# Fitting a nanobody to a Brassica repeat protein

A methionine on a loop, flanked by helices bearing both nonpolar and charged side chains, marks this binding site. The target is the pentacotripeptide-repeat region of a PRORP domain-containing protein from Brassica, and the binder is a nanobody (VHH). All structures and binding effects here are computed, not measured.

Target sequence: MKNQGSGPNVYAYNALMSGMVKAGIINEAKTLLRKMEENGCSPDVNSHNIILNGFARTGALRRAIEMFEAMKRSGVIKRSGVIKPDGVTYNTLFGCFAHAGMFEEAARMMGEMEDKGFCV

Starting nanobody: DVQLVESGGGLVQPGGSLRLSCAASGDTIRGYVMGWYRQAPGKQRELVATILPNGGPYYADSVKGRFTISRDNAKNTVYLQMNSLRPEDTAVYYCNAFRGSSSSGISDYWGQGTLVTVSS

In silico complex, binder last:
Amino acid sequence: MKNQGSGPNVYAYNALMSGMVKAGIINEAKTLLRKMEENGCSPDVNSHNIILNGFARTGALRRAIEMFEAMKRSGVIKRSGVIKPDGVTYNTLFGCFAHAGMFEEAARMMGEMEDKGFCV
Amino acid sequence: DVQLVESGGGLVQPGGSLRLSCAASGDTIRGYVMGWYRQAPGKQRELVATILPNGGPYYADSVKGRFTISRDNAKNTVYLQMNSLRPEDTAVYYCNAFRGSSSSGISDYWGQGTLVTVSS
Repeated sequence: MKNQGSGPNVYAYNALMSGMVKAGIINEAKTLLRKMEENGCSPDVNSHNIILNGFARTGALRRAIEMFEAMKRSGVIKRSGVIKPDGVTYNTLFGCFAHAGMFEEAARMMGEMEDKGFCV
Repeated sequence: DVQLVESGGGLVQPGGSLRLSCAASGDTIRGYVMGWYRQAPGKQRELVATILPNGGPYYADSVKGRFTISRDNAKNTVYLQMNSLRPEDTAVYYCNAFRGSSSSGISDYWGQGTLVTVSS
């Protein structure tokens, strides 16, 4: 089913955020993520993964880690729903840790992926 | 635990340069994302620069092109070379050592700070 409203849908917002991340304006993309809910369009896990990947690939690893930990602690109380890390989230951080030379963290990430059943 | 001690702060005229040092003890910095943050009076602490274990740097837009972060793992020390200083760079500068994203959480250590004053 295509978007039935007059405003952008999740796919349109995600495309814009992805473009902003590629242009190096990641903080603005994160602001747009918050505005999605204000505009009646609930972010999905892909919306969050786009921003996470932006932080991870630019070397803002602290921000990526903080965002990941917040995603893990998201509660069911929030009106925007529960956004939990998925296989894409874990693979992004695993690759980021390995590239950065943080091999203990990469190994722990792999263990969490296995525990949650994301590995094939 | 990691103990961090900053040095090299002082009074400098606009357009001048300073080099900050952050000496670490208690553990090696090899596996840590090292960083410099600053806090001006009445402002929140903000990121200045980070450097990954593999040496990849990240800079806030306000300092890009003027500041250079580096690390010397053998000396267990991180540096911030600050060039073309402006009055708005006046702040207490804090060294940070950050790692983790596992079930055991985050390790996040801070120094006591060193004052940089840029004034004519």

Numbering is sequential along each chain, and substitutions are always in the nanobody, whose binding loops are CDR1, CDR2 and CDR3. The target's loop methionine is M102.

## 1. S102F

Binder S102, in CDR3, rests against target R108. Would S102F hurt how this binder sticks to the target?

Prediction: Yes, it is expected to hurt. The mutant cannot be placed reliably on the target, so no contacts explain the loss. The starting design stays.

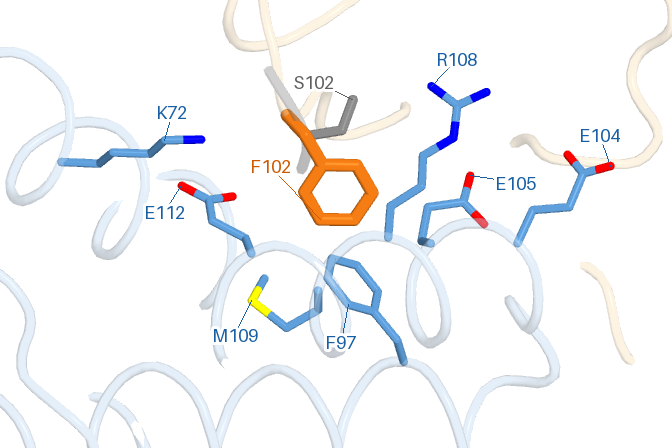
S102F near target E105 and R108, with the old side chain gray, the new one orange and target residues blue. Each close-up shows one of several predicted models, with close polar atoms joined by dashes; the text counts only contacts that most of the models share.

## 2. F98Y

Binder F98, in CDR3, lies against target R62 and I65. What happens to binding in the F98Y mutant?

Prediction: It likely goes down, so F98 stays. No dependable pose emerges, but tyrosine's added hydroxyl may be costly to bury against this helix.

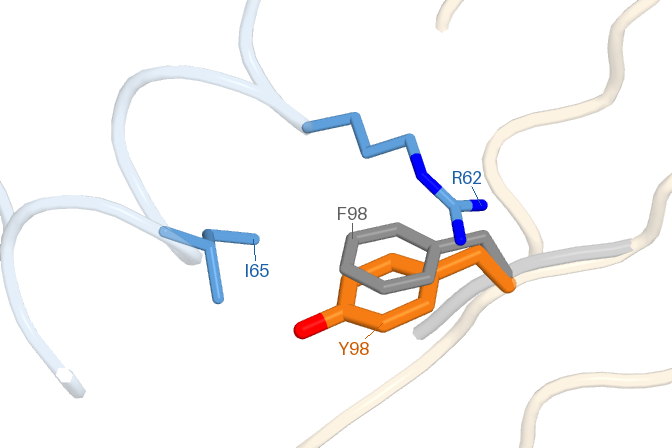
F98Y laid onto the earlier design's pose, beside target R62 and I65.

## 3. L52Y

Binder L52, in CDR2, touches target L61. Does binding survive L52Y intact?

Prediction: Yes, and it should improve. Y52 packs against target G59, L61 and A100 and hydrogen-bonds to the backbones of G59 and L61. A broader contact with a polar anchor plausibly explains the gain. This becomes the best design so far.

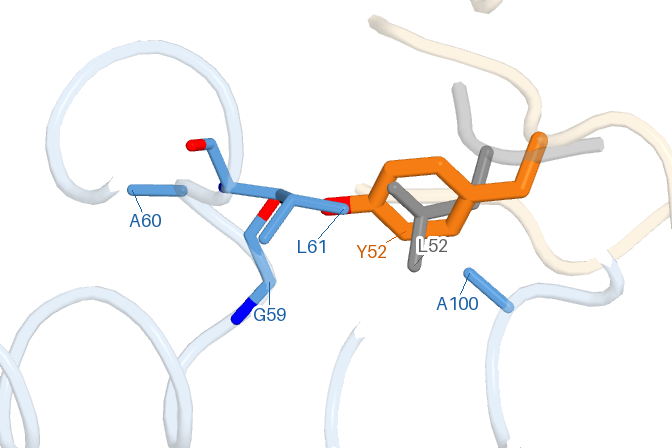
L52Y with target G59, A60, L61 and A100.

## 4. S102F

With Y52 in place, binder S102 only grazes target R108. Does S102F damage this interface?

Prediction: Yes, binding likely suffers, and serine stays. The mutant's position on the target is again uncertain, leaving the cause open.

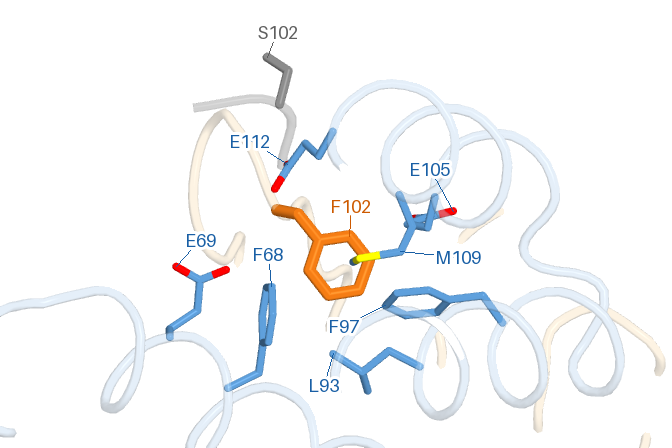
S102F laid onto the earlier design's pose, near target F68, F97 and M109.

## 5. F98Y

Binder F98 still meets target R62 and I65. What is the net effect of F98Y on the best design so far?

Prediction: A large net loss in computed binding. No trustworthy pose shows why, though the hydroxyl is again the only chemical difference. F98 is kept.

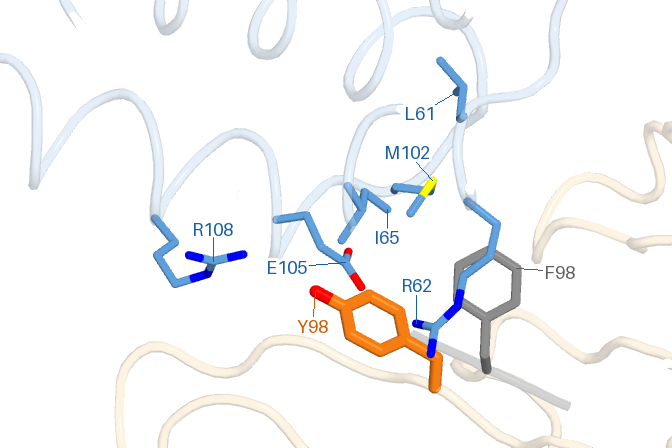
F98Y with target L61, R62, I65 and M102.

## 6. S101K

Binder S101, in CDR3, brushes target R108. Would S101K hurt the binder's hold?

Prediction: No, likely no real effect. K101 also makes little contact with R108. The backbones of binder G100 and G105 gain hydrogen bonds to target R108 and E69, respectively, without evident benefit. The substitution is not carried forward.

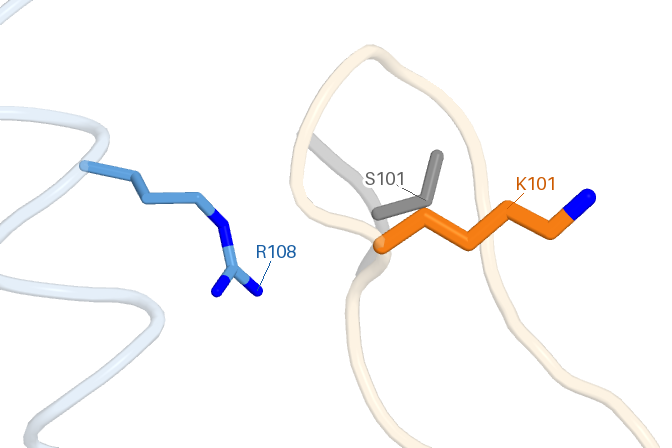
S101K beside target R108.

## 7. V33I

Binder V33, in CDR1, sits against target M102. What happens to binding in the V33I mutant?

Prediction: It likely goes up. I33 reaches target L61 as well as M102, so its extra carbon probably fills nonpolar space. Elsewhere, the backbone of binder S101 hydrogen-bonds to target R108, and binder I106 trades target I65 for E69. I33 joins Y52 in the best design so far.

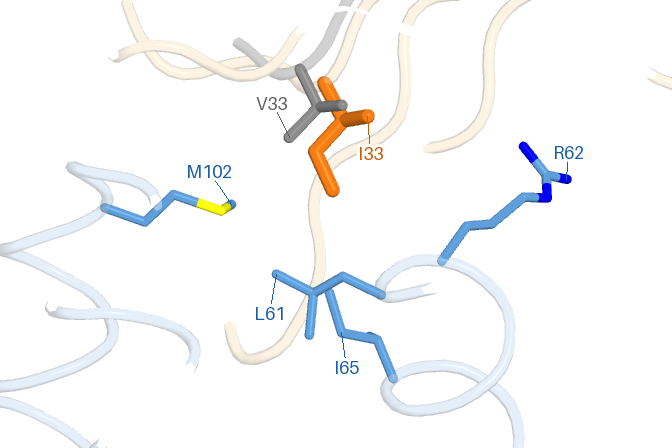
V33I with target L61, I65 and M102.

## 8. F98Y

Binder F98 now contacts target R62, I65 and E66. Does binding survive F98Y intact in this setting?

Prediction: No, it is expected to weaken. Y98 keeps R62 and I65, but both it and binder I106 lose contact with target E66. The hydroxyl may disturb packing along the helix, and F98 stays.

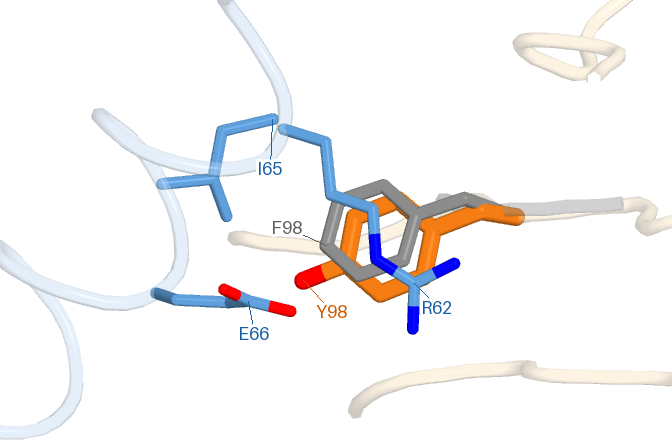
F98Y with target R62, I65 and E66.

## 9. P53N

Binder P53, in CDR2, presses against target M102. Can you tell whether P53N damages the interface?

Prediction: Yes, binding likely suffers badly. N53 only skims target G101 and M102, and binder R99 loses its salt bridge to target E105. New contacts from binder N54 to target G101 and binder S102 to target R108 do not compensate. Proline, which is kept, probably both covers the methionine and shapes CDR2.

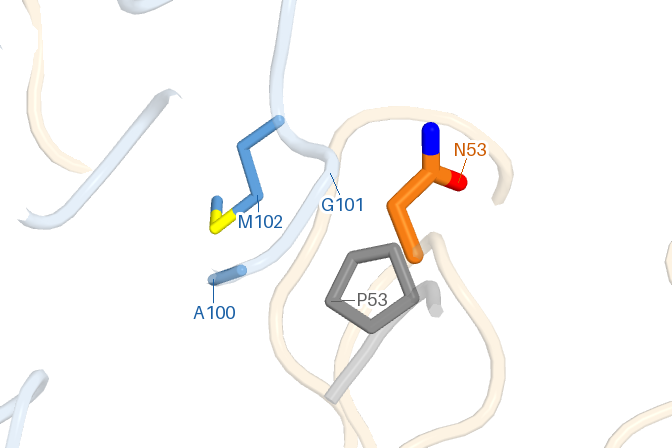
P53N with target A100, G101 and M102.

## 10. G31M/Y52S/G100L

Binder G31, in CDR1, lightly touches target M102 and E105, as G100, in CDR3, does target I65, E69 and E105. Binder Y52 engages target G59, L61 and A100. What is the net effect of G31M/Y52S/G100L?

Prediction: A net gain in modelled binding, and all three substitutions are carried forward. M31 meets target E104, while S52 keeps only target A100. L100 nestles against target I65, E69 and F97, and its backbone takes over from binder S101 in hydrogen-bonding to target R108. Among other shifts, binder S102 settles against R108. Filling the largely nonpolar patch beside position 100 may outweigh the lost tyrosine bonds, but no substitution can be credited alone.

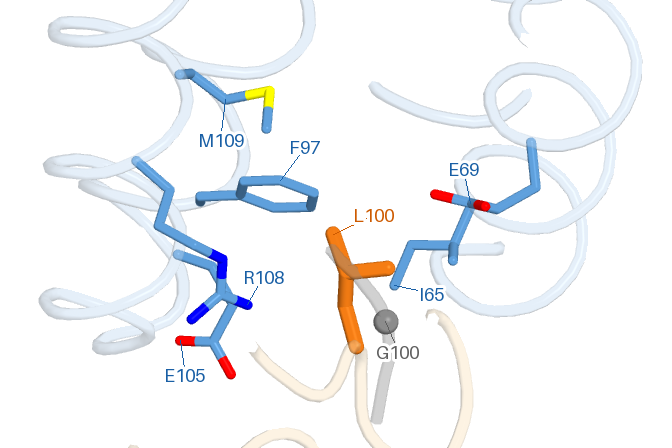
G100L with target I65, E69, F97 and R108.

## 11. L100F

Binder L100 occupies the patch formed by target I65, E69 and F97. Would L100F hurt how the binder sticks?

Prediction: Yes, it is expected to hurt. F100 keeps those neighbours and adds target F68, but its backbone hydrogen bond to target R108 disappears, as does binder S102's contact there. The bulkier ring may displace CDR3. L100 stays.

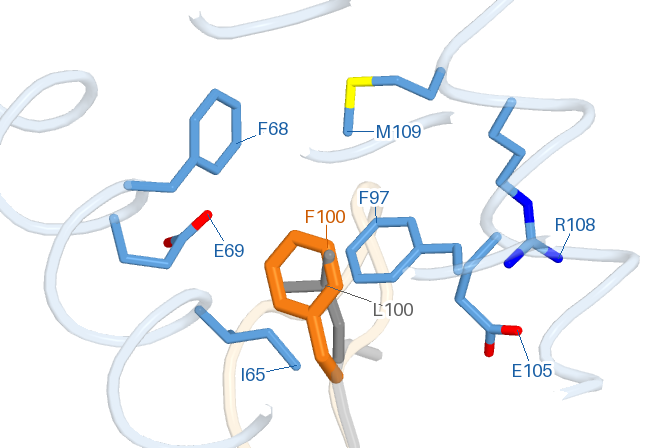
L100F with target I65, F68, E69, F97 and R108.

## 12. S101A

Binder S101 makes only glancing contact with target R108. What happens to binding in the S101A mutant?

Prediction: It likely stays put. A101 is just as peripheral, suggesting that the serine hydroxyl contributes little. The best design so far is unchanged.

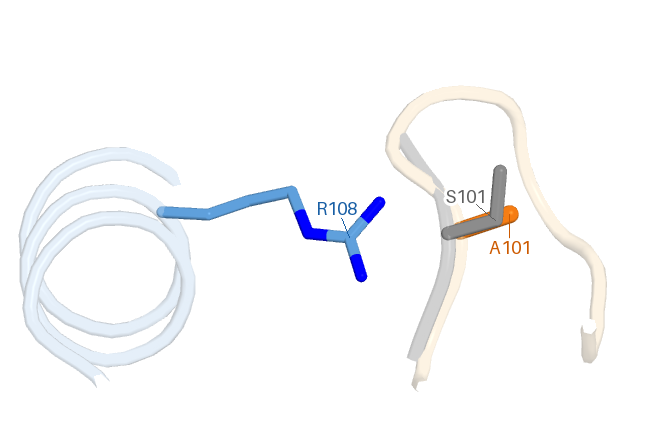
S101A beside target R108.

## 13. P53D

Binder P53 still covers target M102. Does binding survive P53D intact?

Prediction: No, it should weaken sharply, so P53 stays. With no reliable pose, the reason is conjecture: aspartate removes proline's rigidity and offers a charge to a nonpolar partner.

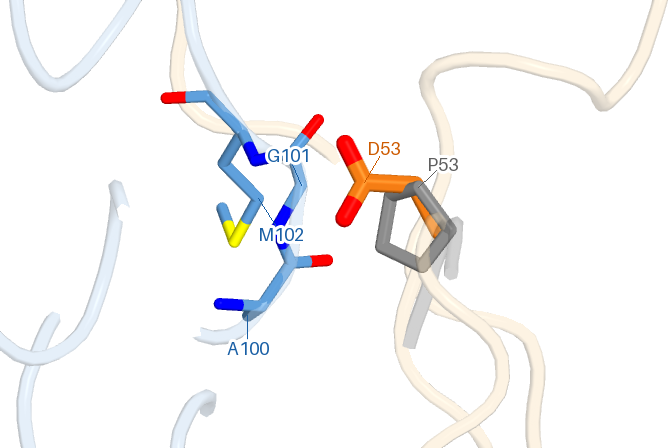
P53D laid onto the earlier design's pose, near target A100, G101 and M102.

## 14. P53K

P53K exchanges the same proline, next to target M102, for a long, positive side chain. Does it damage the interface?

Prediction: Yes, binding likely suffers greatly, and P53 stays. The bound arrangement is uncertain, but losses with neutral, negative and positive replacements suggest that the compact, nonpolar ring is what matters.

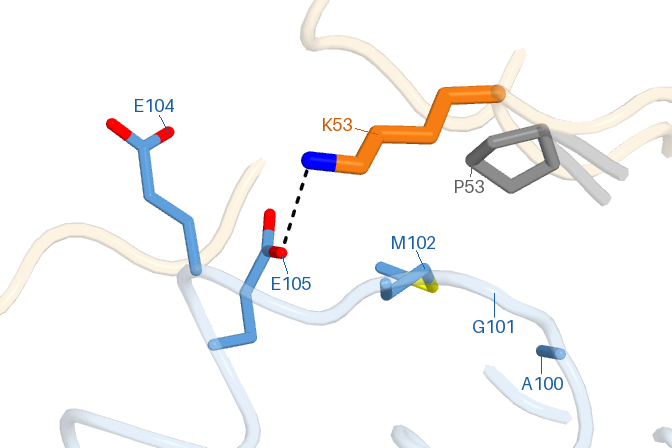
P53K with target M102, E104 and E105.

## 15. S52Y/F98Y/L100G

Binder S52 touches target A100, F98 meets target R62 and I65, and L100 covers target I65, E69 and F97. What is the net effect of S52Y/F98Y/L100G?

Prediction: A large net loss in expected binding, and none of the three is kept. Y52 regains target G59 and L61, and Y98 holds R62 and I65. G100, however, gives up leucine's packing and the hydrogen bond to target R108. The emptied patch and Y98's hydroxyl may both contribute.

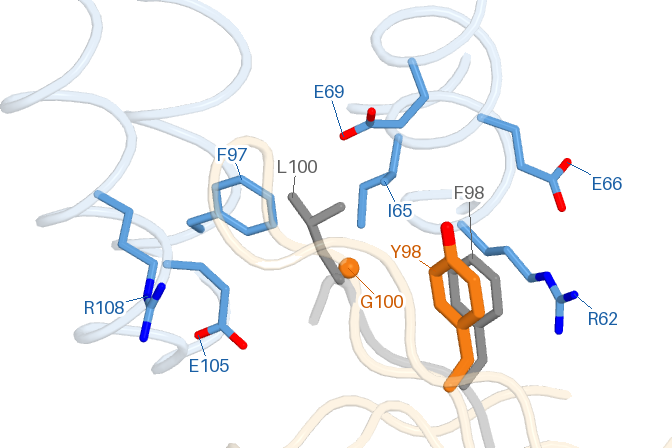
L100G and F98Y with target R62, I65, E69, F97 and R108.

## 16. I33K

Binder I33 spans target L61 and M102. Would I33K hurt the binder's grip?

Prediction: Yes, it is expected to hurt severely, so I33 stays. No pose is dependable, but burying a charge between two nonpolar side chains would presumably be costly.

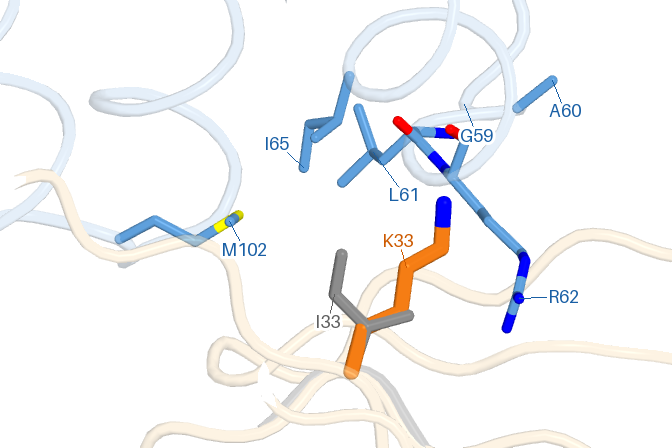
I33K laid onto the earlier design's pose, near target L61, R62 and M102.

## 17. Y58F/F98H/S102E

Binder Y58, in CDR2, lies along target T58, G59 and A60. Binder F98 contacts target R62 and I65, and S102 contacts target R108. What happens to binding in the Y58F/F98H/S102E mutant?

Prediction: It likely drops steeply, and the mutant is set aside. F58 loses target T58, and E102 scarcely reaches R108 despite their opposite charges. H98 keeps both partners, and binder Y37 gains a hydrogen bond to target R62. Histidine may be too polar beside I65, but the three effects cannot be separated.

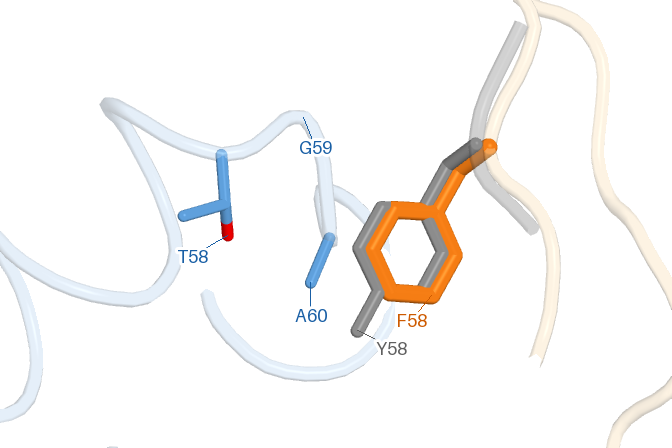
Y58F with target T58, G59 and A60.

## 18. M31N/L100K/S101Y

Binder M31 rests on target E104, L100 lies against target I65, E69 and F97, and S101 grazes target R108. Does binding survive M31N/L100K/S101Y intact?

Prediction: No, it likely weakens, and none is kept. K100 forms a salt bridge with target E69 but loses F97 and approaches the positive target K72. N31 loses E104, while the backbones of binder Y101 and S103 hydrogen-bond to target R108 and K72, respectively. Lost packing and charge repulsion may together outweigh the new polar contacts.

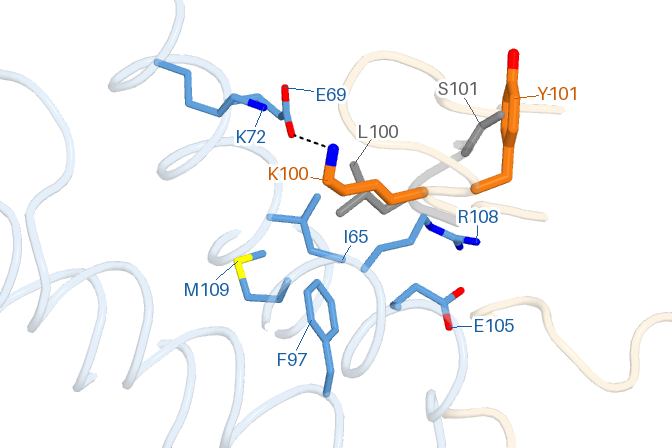
L100K and S101Y with target E69, K72, F97 and R108.

## 19. N96E

Binder N96, in CDR3, hydrogen-bonds to target R62. What is the net effect of N96E?

Prediction: A net loss in computed binding, so N96 stays. E96 forms a salt bridge with R62, and binder Y37 adds a hydrogen bond to it, so the contacts do not explain the loss. Binder D108 already pairs with that arginine, and a second acid may not repay the cost of shedding its water.

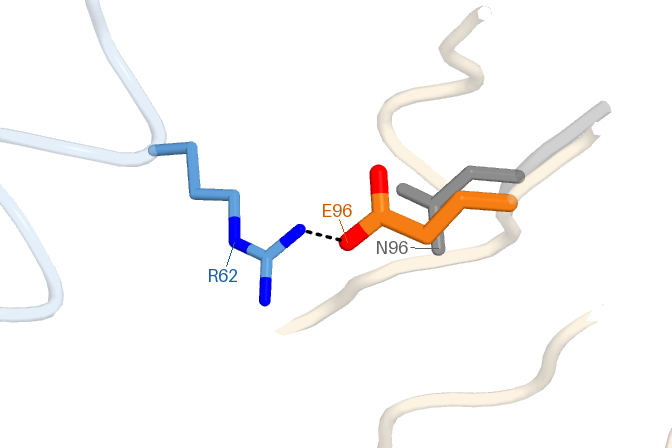
N96E beside target R62.

## What this target wants from a binder

The best design overall is mutant 10: DVQLVESGGGLVQPGGSLRLSCAASGDTIRMYIMGWYRQAPGKQRELVATISPNGGPYYADSVKGRFTISRDNAKNTVYLQMNSLRPEDTAVYYCNAFRLSSSSGISDYWGQGTLVTVSS

It differs from the start by G31M/V33I/L52S/G100L and is predicted to bind far better, with moderate confidence in the modelled interface.

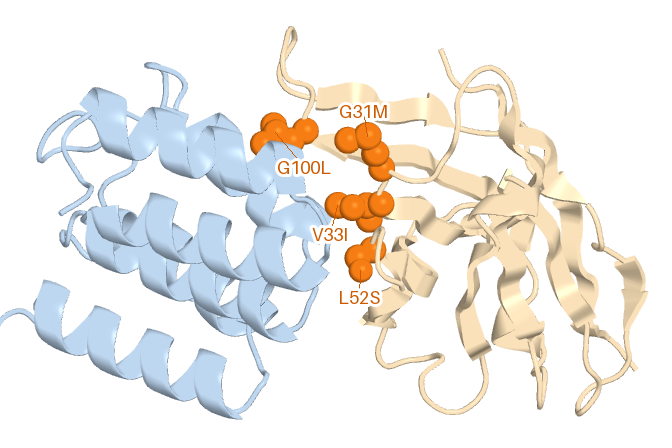
The final complex, with the target pale blue, the binder pale orange and side chains that differ from the start as orange spheres.

The predictions favor nonpolar side chains of the right size: proline at binder position 53 against target M102, isoleucine at 33 across target L61 and M102, and phenylalanine at 98 against target R62 and I65. At 100, facing target I65, E69 and F97, leucine is preferred to phenylalanine, although its advantage over glycine appears only alongside other substitutions.

Polar contacts surround this core in the model. Binder N54 bonds to the backbone of target H99 and A100, binder N96 and D108 hold target R62, and binder R99 pairs with target E104 and E105. At binder position 52, tyrosine beats leucine, while S52 and M31 are never tested alone. Position 101 tolerates lysine or alanine.

The predictions disfavor polar or charged replacements for binder P53, lysine at 33, tyrosine at 98, phenylalanine at 102 and glutamate at 96. They favor preserving the snug nonpolar core over adding salt bridges.